The target is an HPt (histidine phosphotransfer) domain-containing protein from Bdellovibrionales, possibly a single domain of it. The site is a patch of helices and their connecting loops, and the binder is a 121-residue nanobody.

Target sequence: MSEFKHVDKSAMLHLLEHAGDAGKDLIKSLLQLYESNTPGILSKMKEDIDSSSMGDLCQQAHSLKSSSMSLGAFKMAEVSASIENVLMKKQNREIEFFQEKLNELNQLFPITIEELEQVAKNMV

Starting nanobody: DVQLQESGGGSVQAGGSLTLSCTASGLVSRIESTGWYRQAPGKERELIATIFSDGFILYKDSVQGRFIITRDNTGDNTKSTVTLQMNRLKPEDTAVYYCNTRLKETREQTWGQGTRVTVSS

Folding the sequences together gives this model.
Amino acid sequence: MSEFKHVDKSAMLHLLEHAGDAGKDLIKSLLQLYESNTPGILSKMKEDIDSSSMGDLCQQAHSLKSSSMSLGAFKMAEVSASIENVLMKKQNREIEFFQEKLNELNQLFPITIEELEQVAKNMV
Amino acid sequence: DVQLQESGGGSVQAGGSLTLSCTASGLVSRIESTGWYRQAPGKERELIATIFSDGFILYKDSVQGRFIITRDNTGDNTKSTVTLQMNRLKPEDTAVYYCNTRLKETREQTWGQGTRVTVSS
């Protein structure tokens, strides 16, 4: 059973294996950026849904998916990918689908940050 | 610039139907989407339906199956009429309805003047 339900520590382990001390600095930088940038991304996604700006929503979901994957935040990445995939494939969905996914991301984010910090602490 | 003219609306009893129309004039080929929002007294304005230039359509769950959004553009691309056919109306559909267009490049939005819809029980 995984010790962490929202973060896969293999992403940070891979960075350390390939970069040594530079990997530790990179992990710290990525975590600081993720924590500082994600609230703005989530706020923008809400605005995009409310105004039906679906091209912008897709761009935000892609960005959040990519940054989440870099740190091993797989739950955040999965939800972001579901938004991006529906929009890229132009699948029929109610507006409420996107609202519910954004609500999931808002609920996941504080839990994800806590797990990321614990994973990073064990490696730095 | 895009200019909007809304028409339709009025009062009906529950179960009735109304049709709202929104005609955009100007550079119709630059429109990314046209949508309908509504605002009930004391509530925030909410998005209820959008049709995109590529034909993609979104509905709010509570109106899906009852409301039908369609678009008809003139062959010379000088006018685009988006119609919201509202069927099986309920008292909770009572609101002022607003048409909104969004341009592809500038993201500029244009709002209609608002059309009152009243549904009595």
């Amino acid at each position: 059973m995984s010790e962490f339900k929202h973060v896969d520590k293999s992403a940070m382990l891979h960075l350390l294996e390939h970069a040594g001390d530079a990997g530790k600095d990179l992990i710290k930088s990525l975590l600081q950026l993720y924590e500082s940038n994600t609230p703005g991304i989530l706020s923008k996604m809400k605005e995009d849904i409310d105004s039906s700006s679906m091209g912008d929503l897709c761009q935000q979901a892609h960005s959040l998916k990519s940054s989440s994957m870099s740190l091993g935040a797989f739950k955040m990445a999965e939800v972001s990918a579901s938004i991006e995939n529906v929009l890229m494939k132009k699948q029929n969905r109610e507006i409420e689908f996107f609202q519910e996914k954004l609500n999931e991301l808002n609920q996941l984010f504080p839990i994800t940050i806590e797990e990321l910090e614990q994973v990073a602490k064990n490696m730095v | 610039d895009v200019q909007l003219q809304e028409s339709g609306g009025g009062s009906v009893q529950a179960g009735g139907s109304l049709t709202l129309s929104c005609t955009a004039s100007g550079l119709v080929s630059r429109i990314e989407s046209t949508g309908w929002y509504r605002q009930a007294p004391g509530k925030e304005r909410e998005l209820i339906a959008t049709i995109f230039s590529d034909g993609f359509i979104l509905y709010k769950d509570s109106v899906q199956g009852r409301f039908i959004i369609t678009r008809d553009n003139t062959g010379d691309n000088t006018k685009s009429t988006v119609t919201l056919q509202m069927n099986r109306l309920k008292p909770e559909d009572t609101a002022v309805y607003y048409c909104n267009t969004r341009l592809k490049e500038t993201r500029e939005q244009t709002w209609g003047q608002g059309t009152r819809v009243t549904v009595s029980s």

Residues are numbered sequentially along each chain, not by an antibody scheme. The site includes the target's stretch from Ile49 to Asp56 and another from Val86 to Phe98. Nothing here is measured: all structures and binding effects are computed predictions. Each variant is built on the working design, the best so far, and compared with it. At first this is the starting nanobody, which has no reliably modelled position on the target.

How does Arg102Ser, in the binder's CDR3, affect the bound state? It is predicted to destabilise it, so arginine stays. A long, charged side chain gives way to a short, neutral one, but neither design docks convincingly, so no particular contact can be blamed.

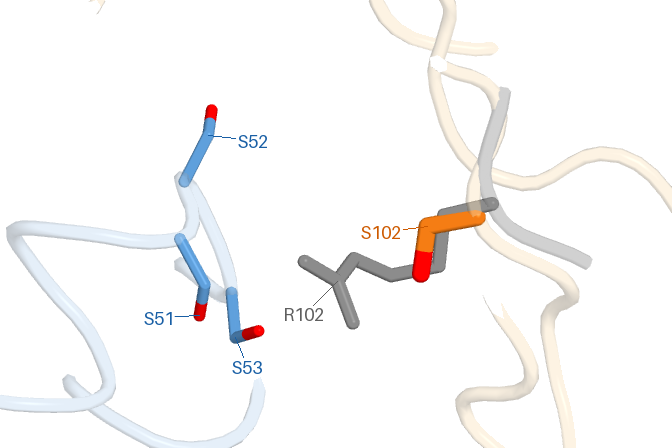
Arg102Ser near target Ser51, Ser52 and Ser53, with the old side chain gray, the new one orange and target residues blue. The close-ups each come from a single predicted structure, whose polar contacts are dashed; the text goes by what most predictions agree on, which may be fewer bonds.

Should Leu58Tyr, in CDR2, go into an affinity-maturation round? No, it is expected to undermine binding. Tyrosine is bulkier and more polar than leucine, but with both placements uncertain, the contacts offer no explanation.

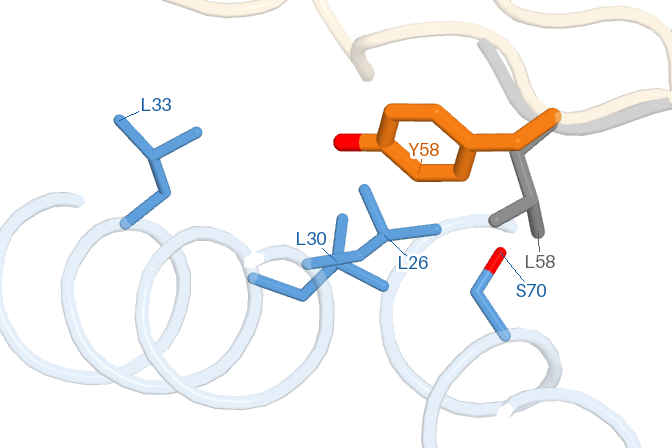
Leu58Tyr, with the old binder laid onto the new pose, near target Leu26, Leu30, Leu33 and Ser70.

Is the CDR2 variant Tyr59Arg an improvement on the working design? Yes, it is a predicted improvement and is carried forward. The nanobody now settles into a definite position, with the backbone of its Arg59 hydrogen-bonded to the backbone of target Ile95. That bond does not involve the side chain, so it leaves open why arginine helps here.

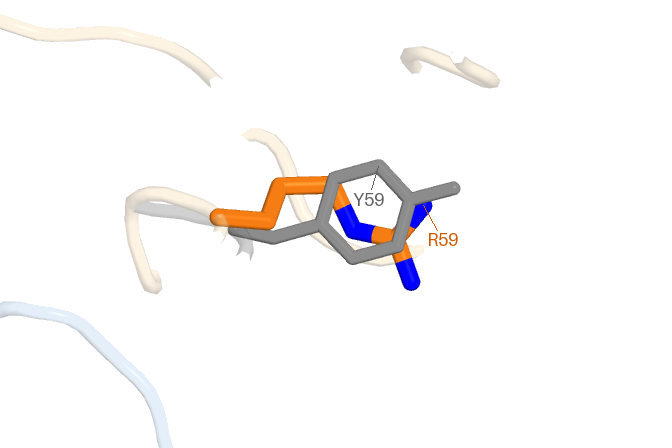
Tyr59Arg, with no target residue close enough to be drawn.

What's the binding verdict on Arg102Tyr? Strongly unfavorable: predicted binding is much weaker, and the mutation is set aside. In the working design, Arg102 hydrogen-bonds to target Ser53 and to the backbone of target Ser51. With tyrosine the complex is no longer well defined, which suggests that this design relies on those bonds.

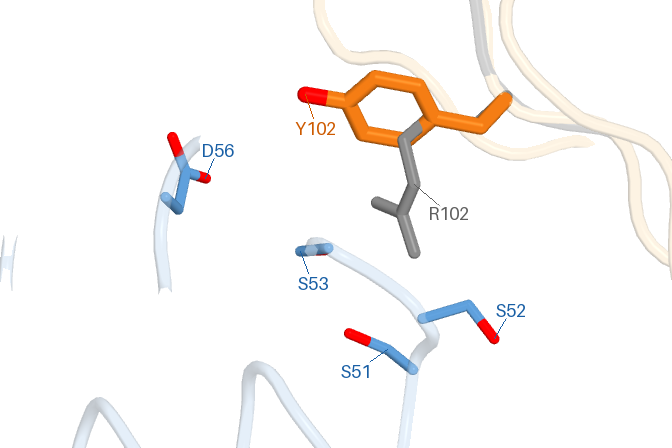
Arg102Tyr, laid onto the earlier design's pose, near target Ser51, Ser52, Ser53 and Asp56.

True or false: with Phe52Ser in CDR2, the binder no longer binds as well as the working design? True, it is predicted to bind less well. The binder's Phe52 rests against target Ser52 and Met54, whereas the serine variant finds no dependable position. Serine is probably too short to fill that space.

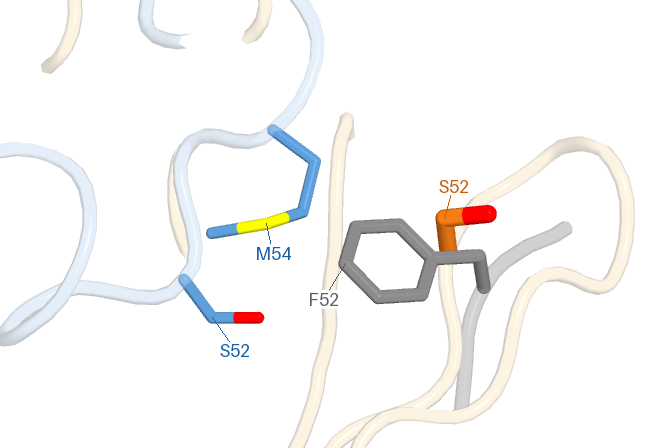
Phe52Ser beside target Ser52 and Met54.

How would you characterise the impact of Phe56Tyr, also in CDR2? The modelled bound state is stabilised, and this variant becomes the working design. The binder's Phe56 lies against target Lys90, Gln91 and Asn92. Tyrosine keeps the Lys90 contact and hydrogen-bonds to the backbone of Gln91. Its hydroxyl plausibly suits a loop whose exposed backbone offers polar partners.

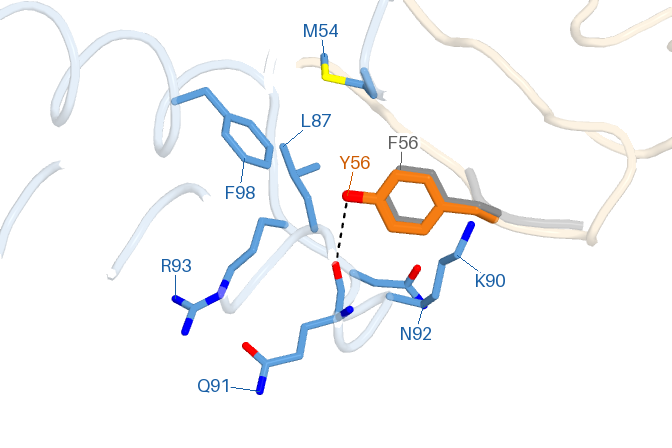
Phe56Tyr among target Met54, Leu87, Lys90, Gln91, Asn92, Arg93 and Phe98.

Does Arg107Lys, in CDR3, belong in a maturation round? It is optional, since predicted binding is about the same, and arginine is retained. Arg107 forms a salt bridge with target Asp56, while lysine keeps the charge but makes no lasting contact. The bridge therefore appears to contribute little in this design.

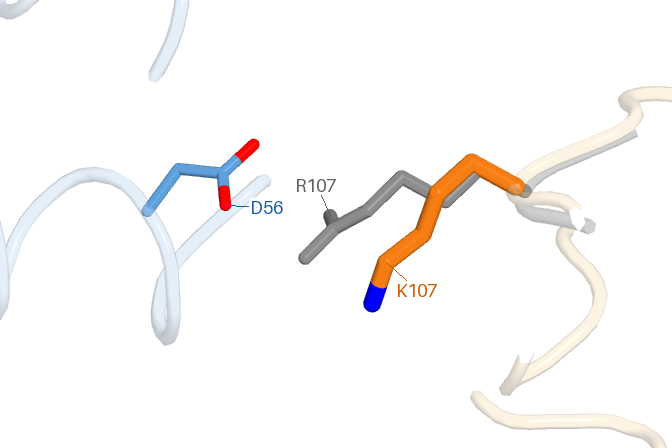
Arg107Lys near target Asp56.

Does the pair Tyr56Leu and Arg59Leu improve on the working design? No, it is a large predicted step backward. Before the change, binder Tyr56 engages target Lys90 and Gln91, and Arg59 pairs with the Ile95 backbone. Afterwards no clear binding arrangement remains. Leucine cannot supply tyrosine's side-chain hydrogen bond, but the damage cannot be assigned to either mutation alone.

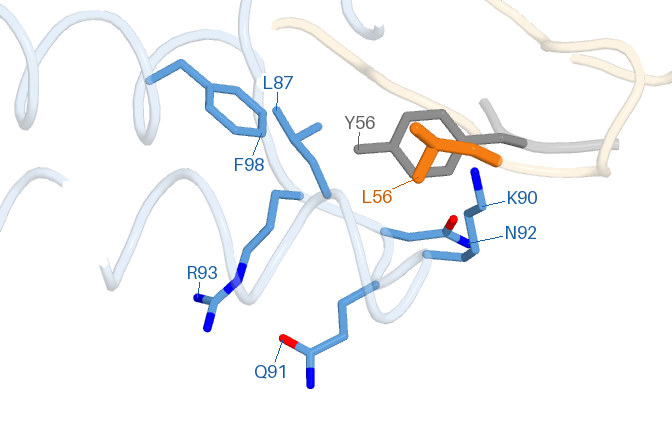
Tyr56Leu near target Leu87, Lys90, Gln91, Asn92, Arg93 and Phe98.

What's the verdict on Arg59Ala? Very unfavorable, with far weaker binding expected. Alanine could in principle make the same backbone bond to target Ile95, yet the complex loses its defined shape. The side chain seems to matter indirectly, perhaps because a larger one helps hold this part of the nanobody in place.

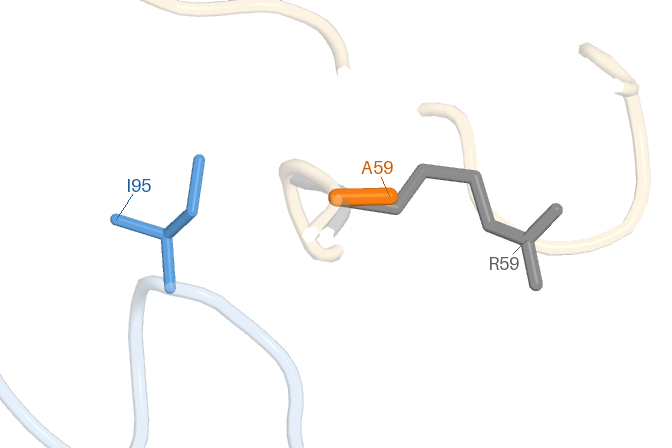
Arg59Ala, laid onto the earlier design's pose, near target Ile95.

True or false: Phe52Trp leaves the binder less able to hold the target? True, the prediction is weaker binding, so phenylalanine stays. Tryptophan touches the same target residues, Ser52 and Met54, and binder Leu58 even gains a contact with target Glu94. The contacts do not explain the loss, though the larger ring may fit less comfortably.

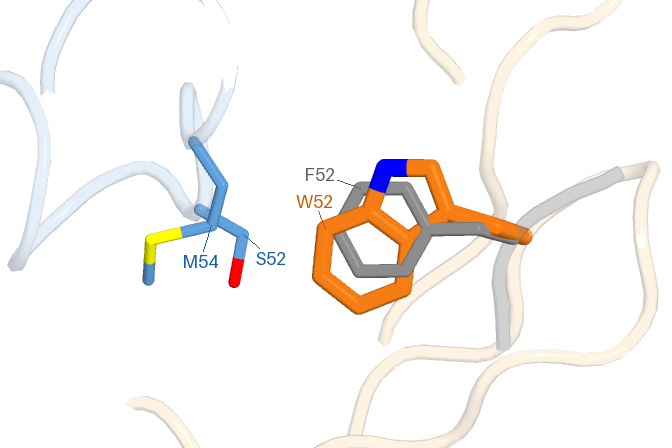
Phe52Trp beside target Ser52 and Met54.

What does Leu58Phe do to the bound state? It severely destabilises it in the prediction. Binder Leu58 nestles against target Met54, Ile95 and Phe98, a hydrophobic cluster, and the phenylalanine variant cannot be placed with confidence. Since tyrosine also fares worse than leucine, this spot probably suits a branched aliphatic side chain better than a rigid ring.

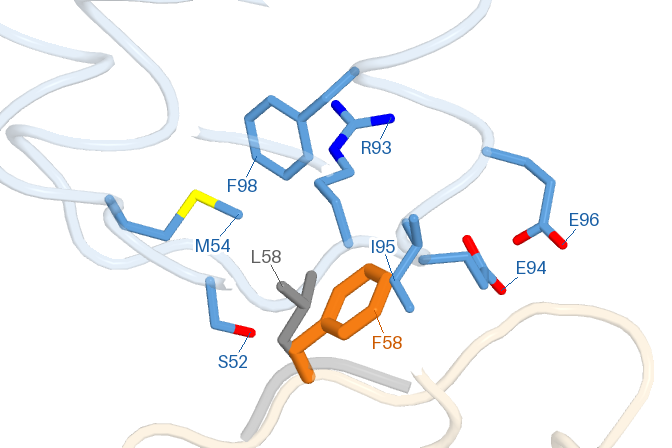
Leu58Phe, laid onto the earlier design's pose, near target Ser52, Met54, Arg93, Glu94, Ile95, Glu96 and Phe98.

Should Phe52Gln go forward for maturation? Yes, it is predicted to boost binding and joins the working design. Where phenylalanine only leans on target Ser52 and Met54, glutamine hydrogen-bonds to both the side chain and the backbone of that serine. Binder Tyr37, in the framework, also gains a hydrogen bond to the backbone of target Asp50, and binder Tyr56 now touches target Leu87. Glutamine seems to offer the reach that serine lacks, with a polar tip and without tryptophan's bulk.

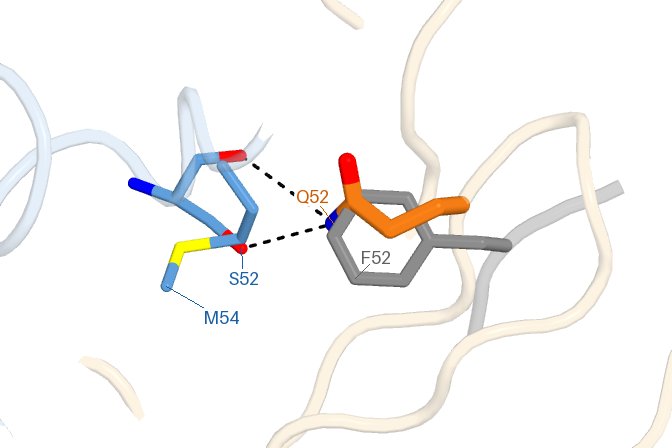
Phe52Gln beside target Ser52 and Met54.

Is the CDR2 variant Asp54Ser an improvement? No, it is a step backward in predicted binding. The binder's Asp54 sits against target Lys90 and forms a salt bridge with it, whereas serine only grazes the lysine. Losing that charge pairing is the likely cost.

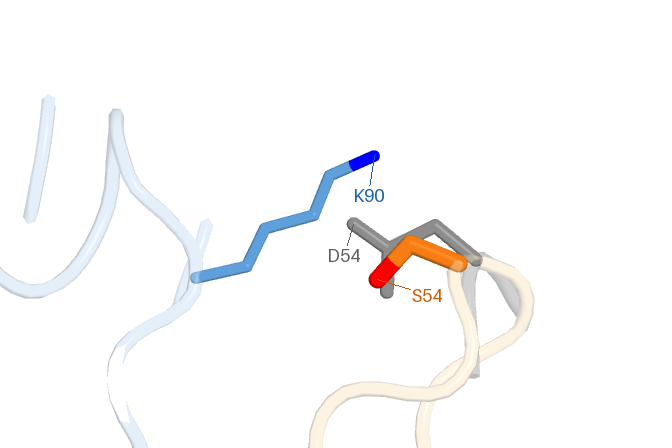
Asp54Ser beside target Lys90.

What's the binding verdict on Ser33Thr, in CDR1, together with Tyr56His? Markedly unfavorable: computed binding is much weaker. In the working design, binder Ser33 just brushes target Ser52, while Tyr56 contacts target Leu87 and Lys90 and bonds to the Gln91 backbone. The double variant has no trustworthy placement. Threonine may crowd its neighbours or histidine may lack tyrosine's reach, but this variant cannot separate the two.

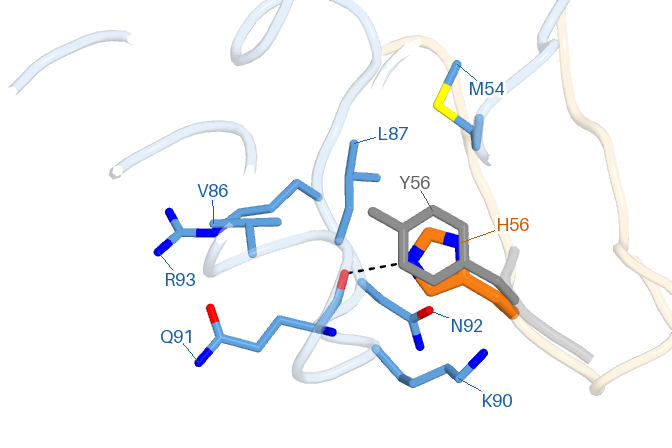
Tyr56His near target Met54, Val86, Leu87, Lys90, Gln91, Asn92 and Arg93.

True or false: with Arg102Tyr, tried again on the current working design, the binder no longer binds as well? False, it is now predicted to bind better, and the mutation is kept. Arginine's hydrogen bonds to target Ser51 and Ser53 give way to a ring that lies on Ser53 and hydrogen-bonds to target Asp56. Binder Ser33 gains a bond to the target's Ser52 backbone, and binder Gln109 meets target Ser51. Meanwhile, binder Leu58 loses touch with target Ile95, binder Asp61 stops packing against target Glu96, and the Arg107 salt bridge disappears.

The same mutation was very damaging earlier. The two backgrounds differ only by Phe56Tyr and Phe52Gln, so one or both probably secure the nanobody well enough for tyrosine to find its own partners.

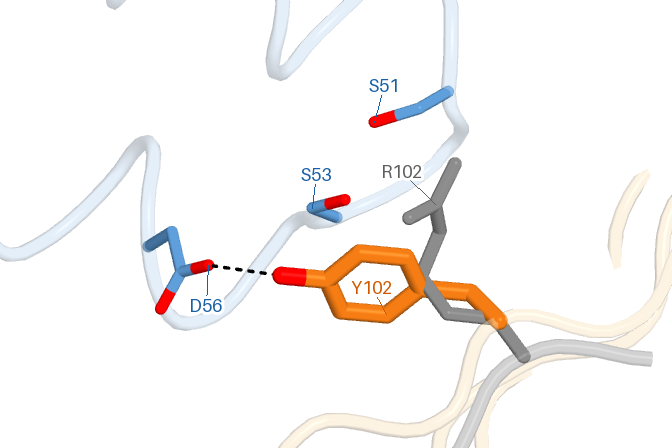
Arg102Tyr near target Ser51, Ser53 and Asp56.

How do Arg59Tyr and the CDR3 mutation Leu103Asp together affect the bound state? They are predicted to stabilise it, and both enter the working design. Position 59, back to its original tyrosine, keeps the backbone bond to target Ile95, and neither leucine nor aspartate at 103 has a steady target contact. Elsewhere, binder Tyr102 gains contact with target Ser51, and Arg107 recovers its salt bridge to target Asp56. The benefit looks indirect, and neither mutation can take the credit alone.

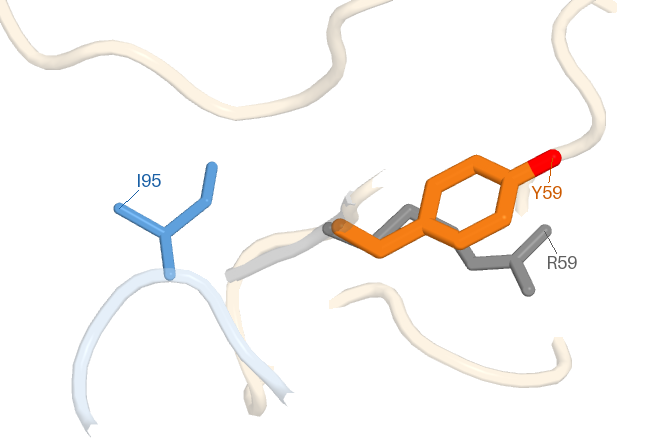
Arg59Tyr near target Ile95.

Should Tyr59Gln be taken into maturation? No, it is expected to weaken binding, so tyrosine remains. The backbone bond to target Ile95 survives, but binder Tyr56 loses contact with target Leu87. This again suggests that a large side chain at 59 helps position the neighbouring CDR2 residues.

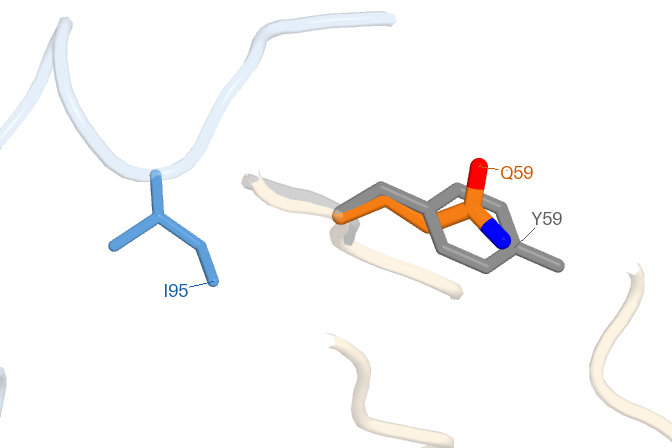
Tyr59Gln near target Ile95.

Is Ser33Tyr an improvement on the working design? No, it is a major step backward in the prediction. Binder Ser33 fits closely against target Ser52 and hydrogen-bonds to its backbone, while the tyrosine variant has no settled position. There is probably too little room for a ring.

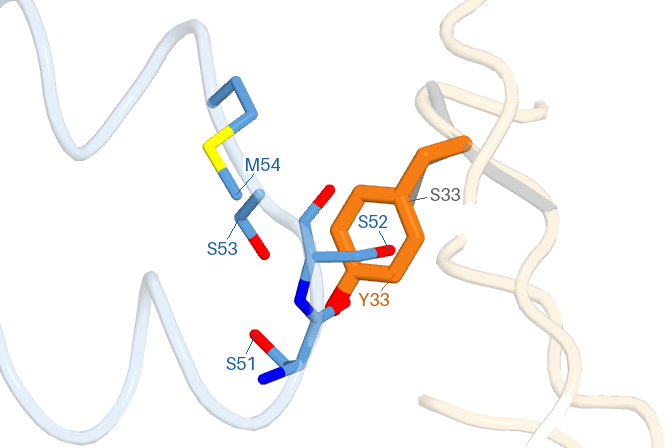
Ser33Tyr, laid onto the earlier design's pose, near target Ser51, Ser52, Ser53 and Met54.

The best design overall carries Phe52Gln, Phe56Tyr, Arg102Tyr and Leu103Asp, with position 59 returned to tyrosine. It is predicted to bind far better than the starting nanobody, through a confidently modelled interface.

Final nanobody: DVQLQESGGGSVQAGGSLTLSCTASGLVSRIESTGWYRQAPGKERELIATIQSDGYILYKDSVQGRFIITRDNTGDNTKSTVTLQMNRLKPEDTAVYYCNTYDKETREQTWGQGTRVTVSS

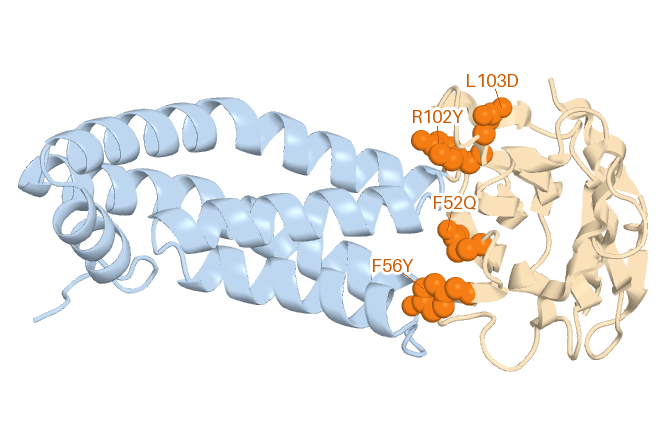
The whole final complex, with the target pale blue, the binder pale orange and side chains that differ from the start as orange spheres.

Around the target's stretch from Asp50 to Asp56, the predictions favor well-fitted hydrogen-bonding side chains. These are a small serine at binder position 33, glutamine at 52 and, once CDR2 carries Gln52 and Tyr56, tyrosine at 102. Binder Tyr37 and Thr50 add further hydrogen bonds, though neither is varied here.

Along the target's other stretch, the predictions favor aspartate at binder position 54 to pair with Lys90, and tyrosine at 56 to lie on Leu87 and Lys90 while bonding to the Gln91 backbone. Leucine at 58 suits target Met54 and Phe98. Position 59 pairs with target Ile95 through its backbone and does best with a large side chain, arginine or tyrosine depending on the background. Binder Lys60 adds an untested salt bridge to target Glu96, while the bridge from Arg107 appears dispensable where it is tested.

The predictions argue against aromatic rings at binder position 58, a bulky residue at 33, serine or tryptophan at 52, removing the charge at 54, and alanine or glutamine at 59. They also show that a mutation's effect can reverse as the surrounding interface changes.